User: What surface does this antibody Fv cover on the GIY-YIG domain of UvrABC system protein C from Pseudomonas paraeruginosa?

Target: NRPGVYRMFDADAKLLYVGKAKSLKKRLASYFRKSGLAPKTAALVVRIAQVETTITANETEALLLEQTLIKEWRPPYNI

Starting design: VH: QITLKESGPTLVKPTQTLTLTCTFSGFSQSTGIMRMSWIRQPPGKALEWLALIFGADNKKNNPSLKSRLTVTKDTSKNQVVLTMTNMDPVDTATYYCAREGFRNSFDYWGQGTLVTVSS VL: DIQMTQSPSSLSTSVGDRVTITCRASQGIRKELAWYQQKPGKAPKLLIYEASSLESGVASRFSGSGSGTDFTFTISSLQPEDVATYFCQQYYKAPSTFGQGTKLEIK

Predicted structure:
């Protein structure tokens, strides 16, 4: 239940998506619900094989880390 | 500047275990996306990807080498270690460590180390 | 495993000539293909990623194209410093695999 950043990888270890959350546990649980997902999110979930998290001191650090990772890696499911 | 350097023995006898170390610098592990691979090139032949270590402790090995490969890392020393068991003369090659760049291409490589497997 | 077939295996041509090297994948890899240059005794150098995107610092005479299974690497006007072996890499599916290479010489 801490703020932070999460990274989602496929079965070939390719980075699919980077996100941030106020509560990592709650955010990650919402991705794996059986129904109620938007089409793009559902397509992402089908591909996920591994998730890594980084806990940050606060939401501002999570935002900055997320922006840095997205800029550097340009994951396909991030806009 | 980003640097990678392989170190370890250059001559190994058949059946012995090879241990190679890749020491790197110039990029932060605090961002949580370190993606490092071991790749080898037998003399005059194509490159062969061996293994990947990424994130906290996620690993992926080339299945053609079965369980011969172990990759570990030591975050405090900025090192990634490859262990390869039961070496055979066909394993003679230059061994590289390389960092994955944009979408899994390899943008930084070590200089490589030639490992000869011979009795 | 996805096999990468590269042609020609060697090529000898003149300074200023256009060079074309092809790489064929045994199955569709979309655009997840890179091209590398390797000079004797040196580590590979990334030239092109995503089939056609030029890596930073790489000369504009190098280019790539293709999608799916058929890919082309081109040097628009060969320079003396381009003598090297060139090879492709698919990174669509693990294990990542490489072409056998094309040895380029100047005559």
């Amino acid at each position: 239940n801490r703020p932070g950043v999460y990274r989602m990888f496929d079965a070939d270890a390719k980075l699919l998506y980077v996100g941030k959350a106020k509560s990592l546990k709650k955010r990650l649980a919402s991705y794996f619900r059986k129904s109620g997902l938007a089409p793009k999110t559902a397509a992402l979930v089908v591909r996920i094989a591994q998730v890594e998290t980084t806990i940050t001191a606060n939401e501002t650090e999570a935002l900055l880390l997320e922006q840095t990772l997205i800029k550097e890696w340009r994951p396909p499911y991030n806009i | 500047q980003i640097t990678l350097k392989e170190s370890g023995p250059t001559l190994v006898k058949p059946t012995q275990t090879l241990t190679l170390t890749c020491t790197f610098s110039g990029f932060s592990q605090s961002t949580g996306i370190m993606r490092m691979s071991w790749i080898r090139q037998p003399p005059g032949k194509a490159l062969e990807w061996l293994a990947l270590i990424f994130g906290a402790d996620n690993k992926k090995n080339n299945p053609s080498l079965k369980s011969r490969l172990t990759v570990t890392k030591d975050t405090s020393k900025n090192q990634v270690v490859l262990t390869m068991t039961n070496m055979d003369p066909v394993d003679t090659a230059t061994y590289y460590c390389a960092r994955e760049g944009f979408r899994n291409s390899f943008d930084y490589w070590g200089q490589g180390t030639l490992v000869t497997v011979s009795s | 495993d996805i096999q990468m077939t590269q042609s020609p295996s060697s090529l000898s041509t003149s300074v200023g000539d256009r060079v074309t090297i092809t790489c064929r994948a045994s199955q569709g890899i979309r655009k997840e293909l890179a091209w590398y240059q390797q000079k004797p005794g040196k580590a590979p150098k990334l030239l092109i990623y995503e089939a056609s995107s030029l890596e930073s610092g790489v000369a504009s005479r190098f280019s790539g194209s293709g999608s799916g299974t058929d890919f082309t690497f081109t040097i628009s006007s060969l320079q003396p410093e381009d003598v090297a072996t060139y090879f492709c890499q698919q990174y669509y599916k693990a294990p990542s695999t490489f072409g056998q290479g094309t040895k380029l010489e100047i005559k």

Advisor: It covers the target's strand residues Arg7, Phe9, Gln50 and Glu52, the loop around Ala13 and Lys14, and a helical patch including Leu69 and Trp73. Every structure and binding outcome here comes from computation rather than experiment. Binder residues are marked VH or VL, and numbering is sequential along each chain.

User: Were the binder to carry VL K93I, how would it fare?

Advisor: It is predicted to bind worse than the start. VL Lys93 only grazes target Asp12. Losing a positive charge near that acid may matter, but the mutant cannot be placed reliably.

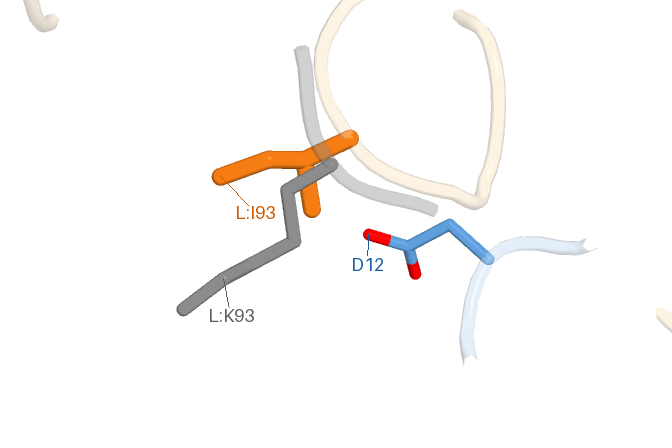
VL K93I beside target Asp12, with the old side chain gray, the new one orange and target residues blue. Throughout, dashed lines are the polar contacts of just the one model drawn; only those that persist from model to model count as bonds in the text.

User: Should VH F102S bind worse than the start?

Advisor: No, it is predicted to bind better and becomes the best design so far. VH Phe102 rests against target Trp73 and Arg74. Serine still touches Trp73 and hydrogen-bonds to the target's Glu72 backbone, suggesting that something compact suits this spot.

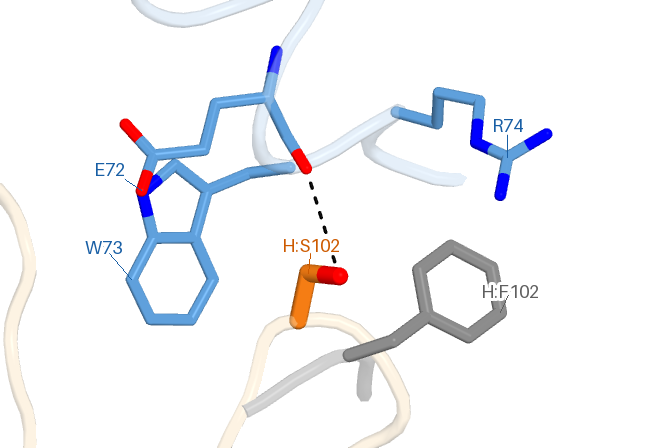
VH F102S with target Glu72, Trp73 and Arg74.

User: What is the net effect of adding VH F54Y?

Advisor: Essentially none is predicted, so it is set aside. Either ring lies against target Phe9 and Ala13, and the extra hydroxyl finds no target partner.

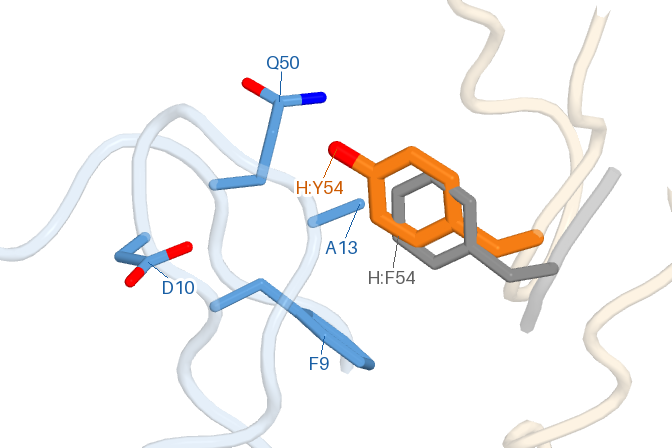
VH F54Y near target Phe9 and Ala13.

User: True or false: VH S102Y changes binding very little.

Advisor: False, though predicted binding falls only slightly, and serine stays. Tyrosine gives up the bond to target Glu72 and leans on Trp73 and Arg74, much as phenylalanine does.

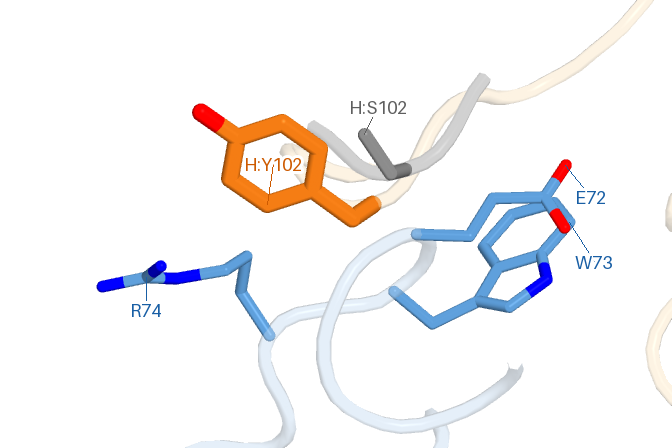
VH S102Y beside target Glu72, Trp73 and Arg74.

User: Does VH N58H/S102V with VL Y91E improve or worsen binding?

Advisor: It greatly worsens predicted binding and is dropped. All three replaced residues hydrogen-bond to the target: VH Asn58 to Gln50 and Glu52, VH Ser102 to Glu72, and the VL Tyr91 backbone to Lys14. The mutant's placement is uncertain, and no single mutation can be blamed.

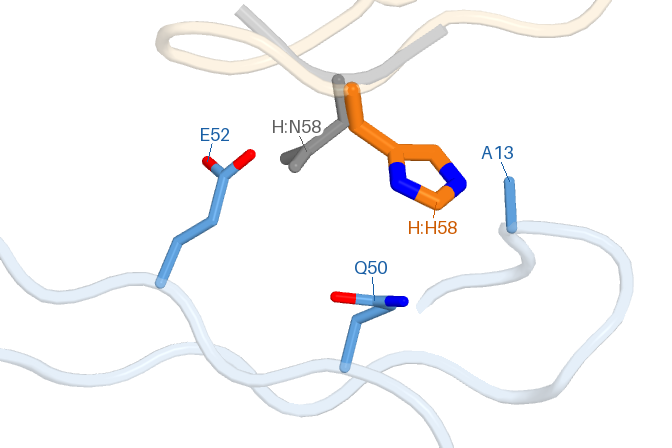
VH N58H with target Gln50 and Glu52.

User: How would VH G32L fare against the best design so far?

Advisor: It is predicted to be on par, so glycine stays. Glycine skims target Arg7 and Leu69, whereas leucine meets Arg7 and Leu65 and bonds to Arg7 through its backbone. A hydrogen bond lost between VL Ala94 and target Asp12 may offset this.

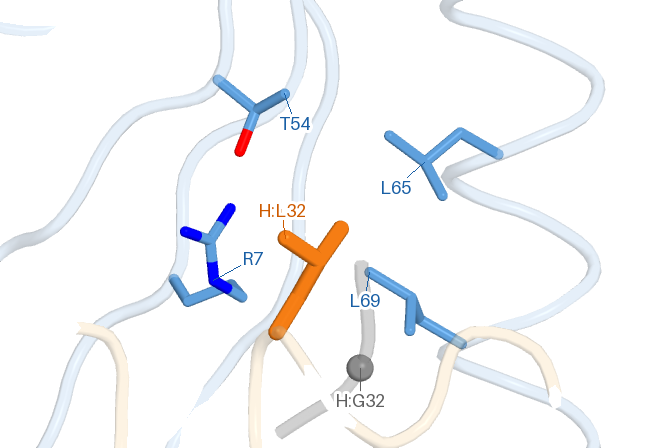
VH G32L among target Arg7, Leu65 and Leu69.

User: Should VL A94H bind worse?

Advisor: No, it is expected to bind about the same, and alanine stays. Histidine retains alanine's backbone bond to target Asp12 and adds packing and another hydrogen bond there, without evident benefit.

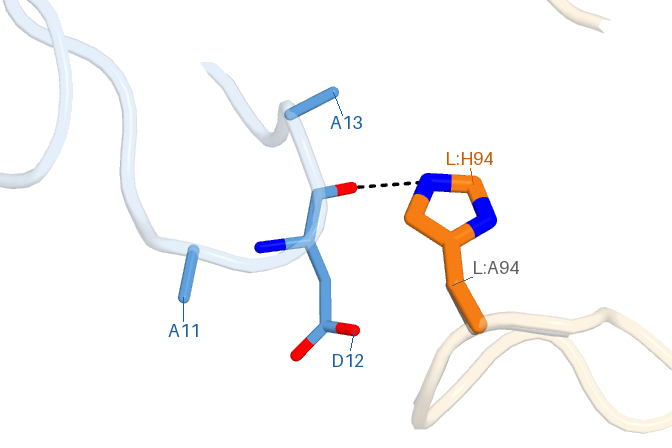
VL A94H by target Ala11, Asp12 and Ala13.

User: What is the net effect of VH I33V/S102D/S105A?

Advisor: A predicted loss, so none is kept. VH Ile33 occupies a largely hydrophobic target patch, while VH Ser105 has no lasting contact. Aspartate at VH 102 might repel target Glu72, but the mutations come together and yield no dependable structure.

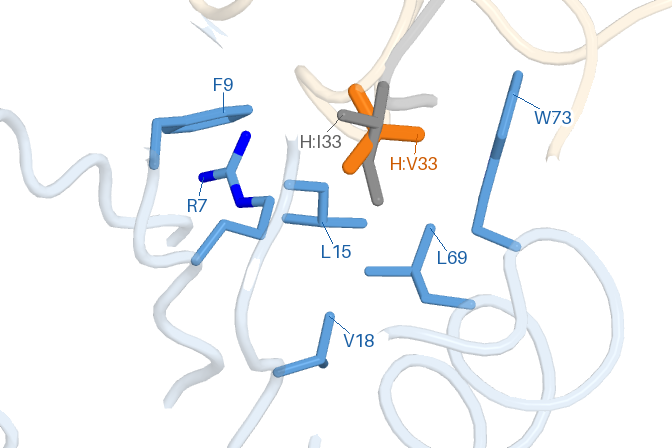
VH I33V, from the combined mutant, with target Phe9, Leu15 and Trp73.

User: True or false: VH I33V alone changes binding very little.

Advisor: True, as modelled, and isoleucine stays. The shorter valine holds target Arg7, Leu69 and Trp73 but no longer reaches Phe9 or Leu15. Alone, it cannot explain the preceding loss.

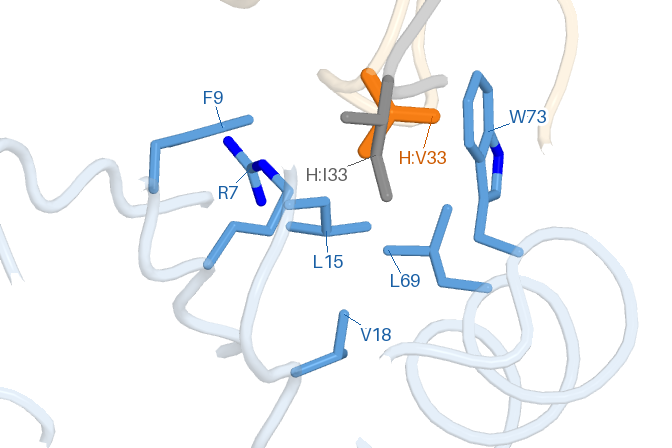
VH I33V among target Arg7, Phe9, Leu15, Leu69 and Trp73.

User: Does VH S102P improve or worsen binding?

Advisor: Neither; the prediction is neutral, and serine remains. Proline nestles against target Glu72 and Trp73 without serine's hydrogen bond, so that bond seems dispensable.

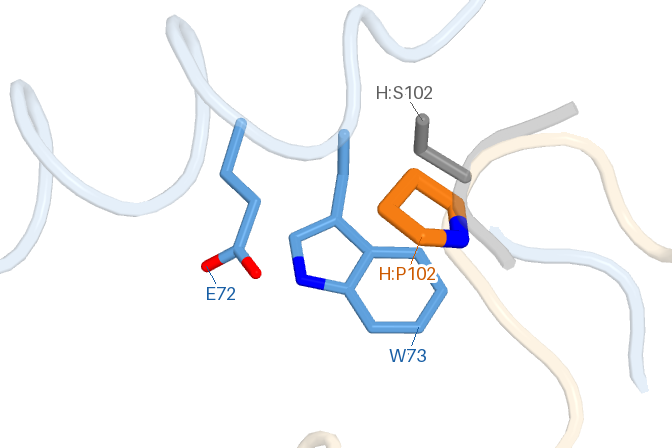
VH S102P with target Glu72 and Trp73.

User: Were the binder to carry VH I33W, how would it fare?

Advisor: About equally in the predictions, so it is not kept. Tryptophan preserves isoleucine's contacts except target Leu69, suggesting that the patch accepts hydrophobic side chains of quite different sizes.

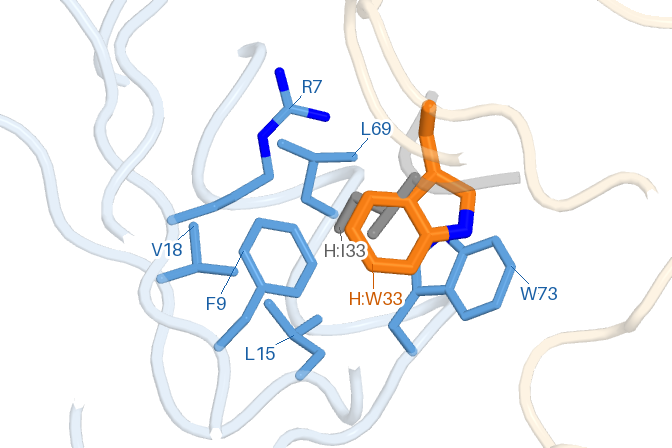
VH I33W amid target Arg7, Phe9, Leu15 and Trp73.

User: Should VH G101L bind worse?

Advisor: Yes, predicted binding is worse, and glycine stays. Both residues only brush target Trp73, but with leucine the binder shifts, and VH Ile33 loses target Leu15 and Trp73. The loop may need glycine's small size or flexibility.

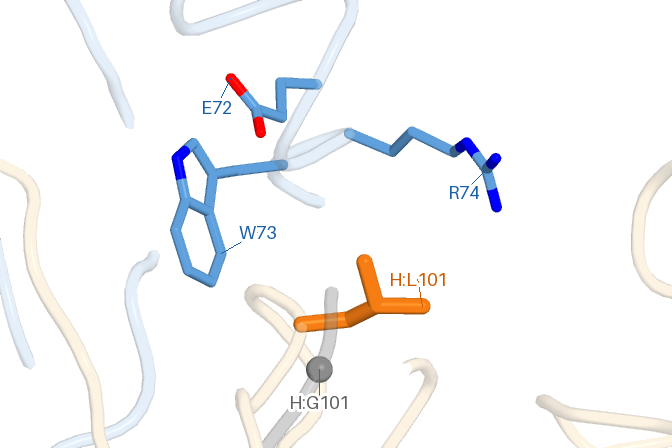
VH G101L near target Glu72, Trp73 and Arg74.

User: What is the net effect of VH R103Y?

Advisor: A slight predicted loss, so arginine remains. Tyrosine removes a like charge near target Arg74 but hardly touches that residue. Packing lost elsewhere, on target Ala13 and Leu15, may outweigh the relief.

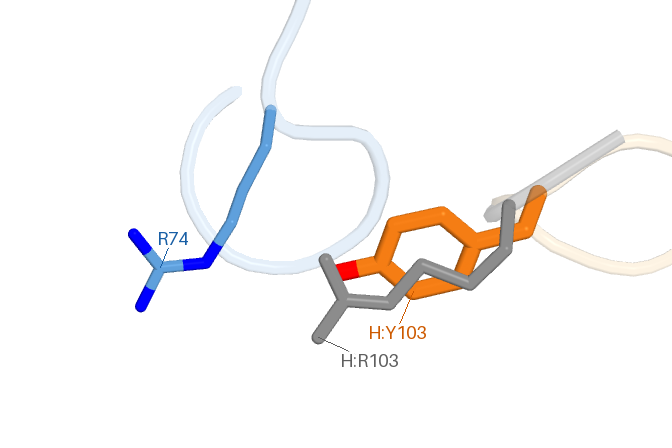
VH R103Y beside target Arg74.

User: True or false: VH R35F changes binding very little.

Advisor: True in the predictions, and it is set aside. VH Arg35 touches target Ala13 and Trp73 and hydrogen-bonds to the Ala13 backbone. Phenylalanine trades that bond for contact with target Phe9.

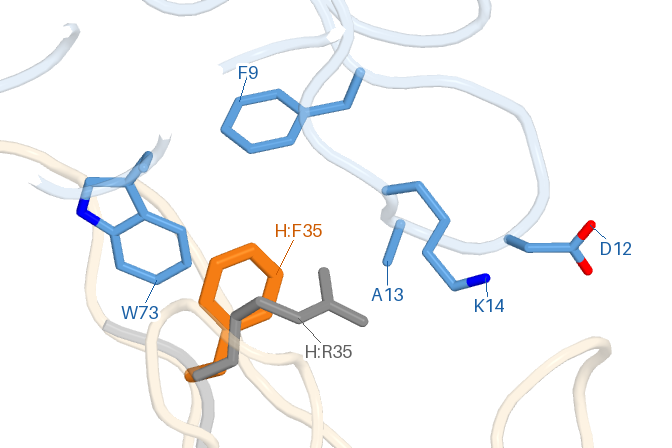
VH R35F with target Phe9, Ala13 and Trp73.

User: Does VH R35W improve or worsen binding?

Advisor: Neither, as computed, so arginine stays. Tryptophan, also a hydrogen-bond donor, keeps arginine's contacts and adds target Phe9 and Leu15. The contacts do not clearly explain why nothing is gained.

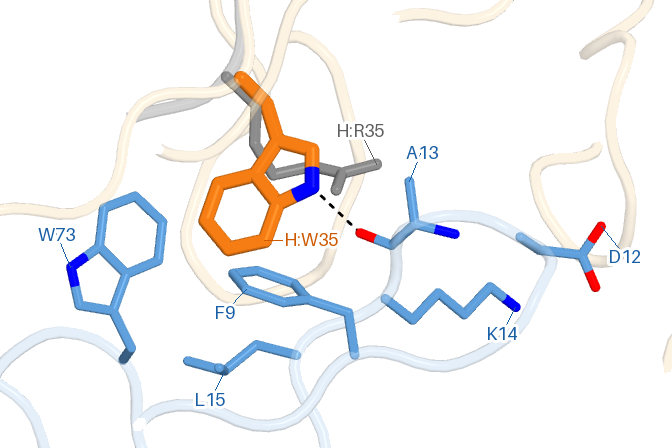
VH R35W with target Phe9, Ala13, Leu15 and Trp73.

User: How would VH A56Q fare?

Advisor: It is predicted to bind slightly better, joining VH F102S in the best design so far. Alanine's backbone bond to target Glu52 persists. The longer, polar glutamine also lies along Glu52 and bonds to the target's Thr53 backbone, which plausibly helps.

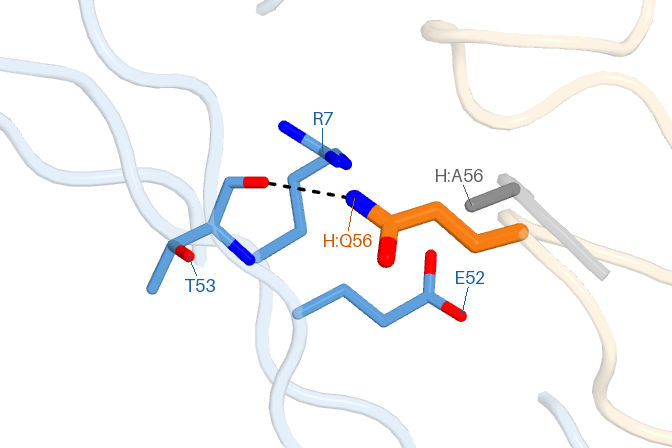
VH A56Q beside target Glu52 and Thr53.

User: Should adding VH I33L/F54Y/N104Y make binding worse?

Advisor: No, predicted binding improves, making this the best design so far. VH Leu33 adds target Phe9 to isoleucine's contacts in the preceding design, and VH Tyr54 keeps phenylalanine's. Where VH Asn104 grazes target Lys14, tyrosine presses against Lys14 and Trp73 and bonds to the Leu15 backbone. That is suggestive, but no mutant isolates it.

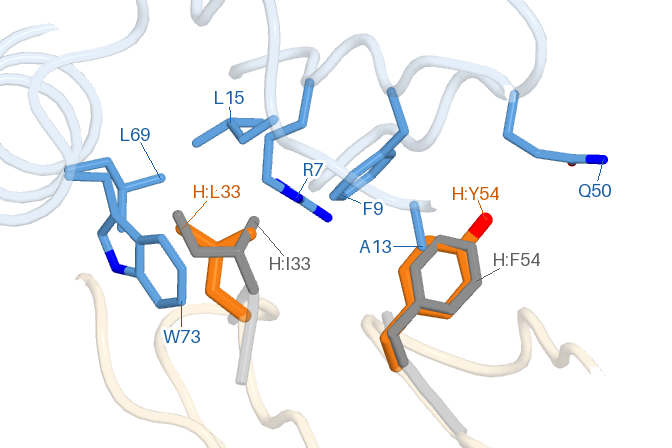
VH I33L/F54Y among target Phe9, Ala13, Leu15 and Trp73.

User: What is the net effect of VH S102P on this design?

Advisor: Essentially none is predicted, and serine stays. Proline again forfeits the hydrogen bond while maintaining contact with target Glu72 and Trp73.

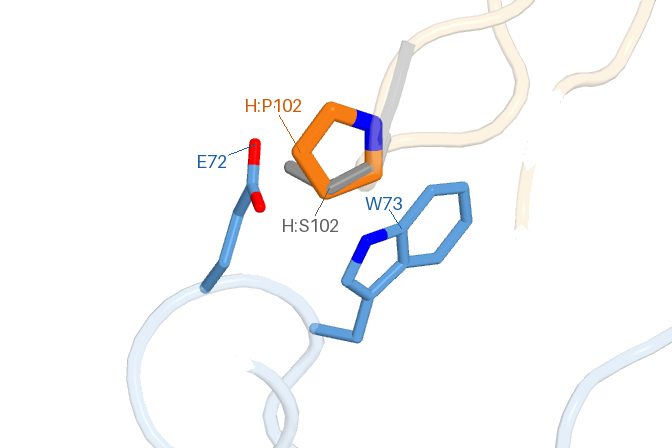
VH S102P next to target Glu72 and Trp73.

User: Which design is best overall?

Advisor: The one carrying VH I33L/F54Y/A56Q/F102S/N104Y. It is predicted to bind far better than the start, with moderate confidence in the modelled interface.

Final design: VH: QITLKESGPTLVKPTQTLTLTCTFSGFSQSTGLMRMSWIRQPPGKALEWLALIYGQDNKKNNPSLKSRLTVTKDTSKNQVVLTMTNMDPVDTATYYCAREGSRYSFDYWGQGTLVTVSS VL: DIQMTQSPSSLSTSVGDRVTITCRASQGIRKELAWYQQKPGKAPKLLIYEASSLESGVASRFSGSGSGTDFTFTISSLQPEDVATYFCQQYYKAPSTFGQGTKLEIK

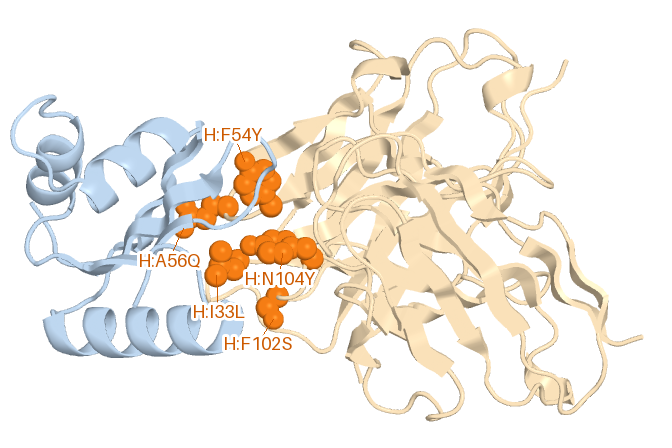
The final complex, with the target pale blue, the binder pale orange and side chains that differ from the start as orange spheres.

User: What does this target want from a binder?

Advisor: The predictions favor a hydrophobic center edged with hydrogen bonds. VH 33 takes a nonpolar side chain against target Leu69 and Trp73, VH 54 an aromatic ring on target Phe9, and VH 35 either arginine or an aromatic. At the edges they favor glutamine at VH 56, serine or proline at VH 102 and, at least alongside VH Leu33 and Tyr54, tyrosine at VH 104.

The favored design also retains VH Asn58 on target Glu52 and holds target Lys14 through a VL Glu32 salt bridge and the backbones of VL Tyr91 and Tyr92. The predictions argue against aromatics at VH 102, leucine at VH 101, isoleucine at VL 93 and, mildly, tyrosine at VH 103, as well as replacing several hydrogen-bonding residues at once.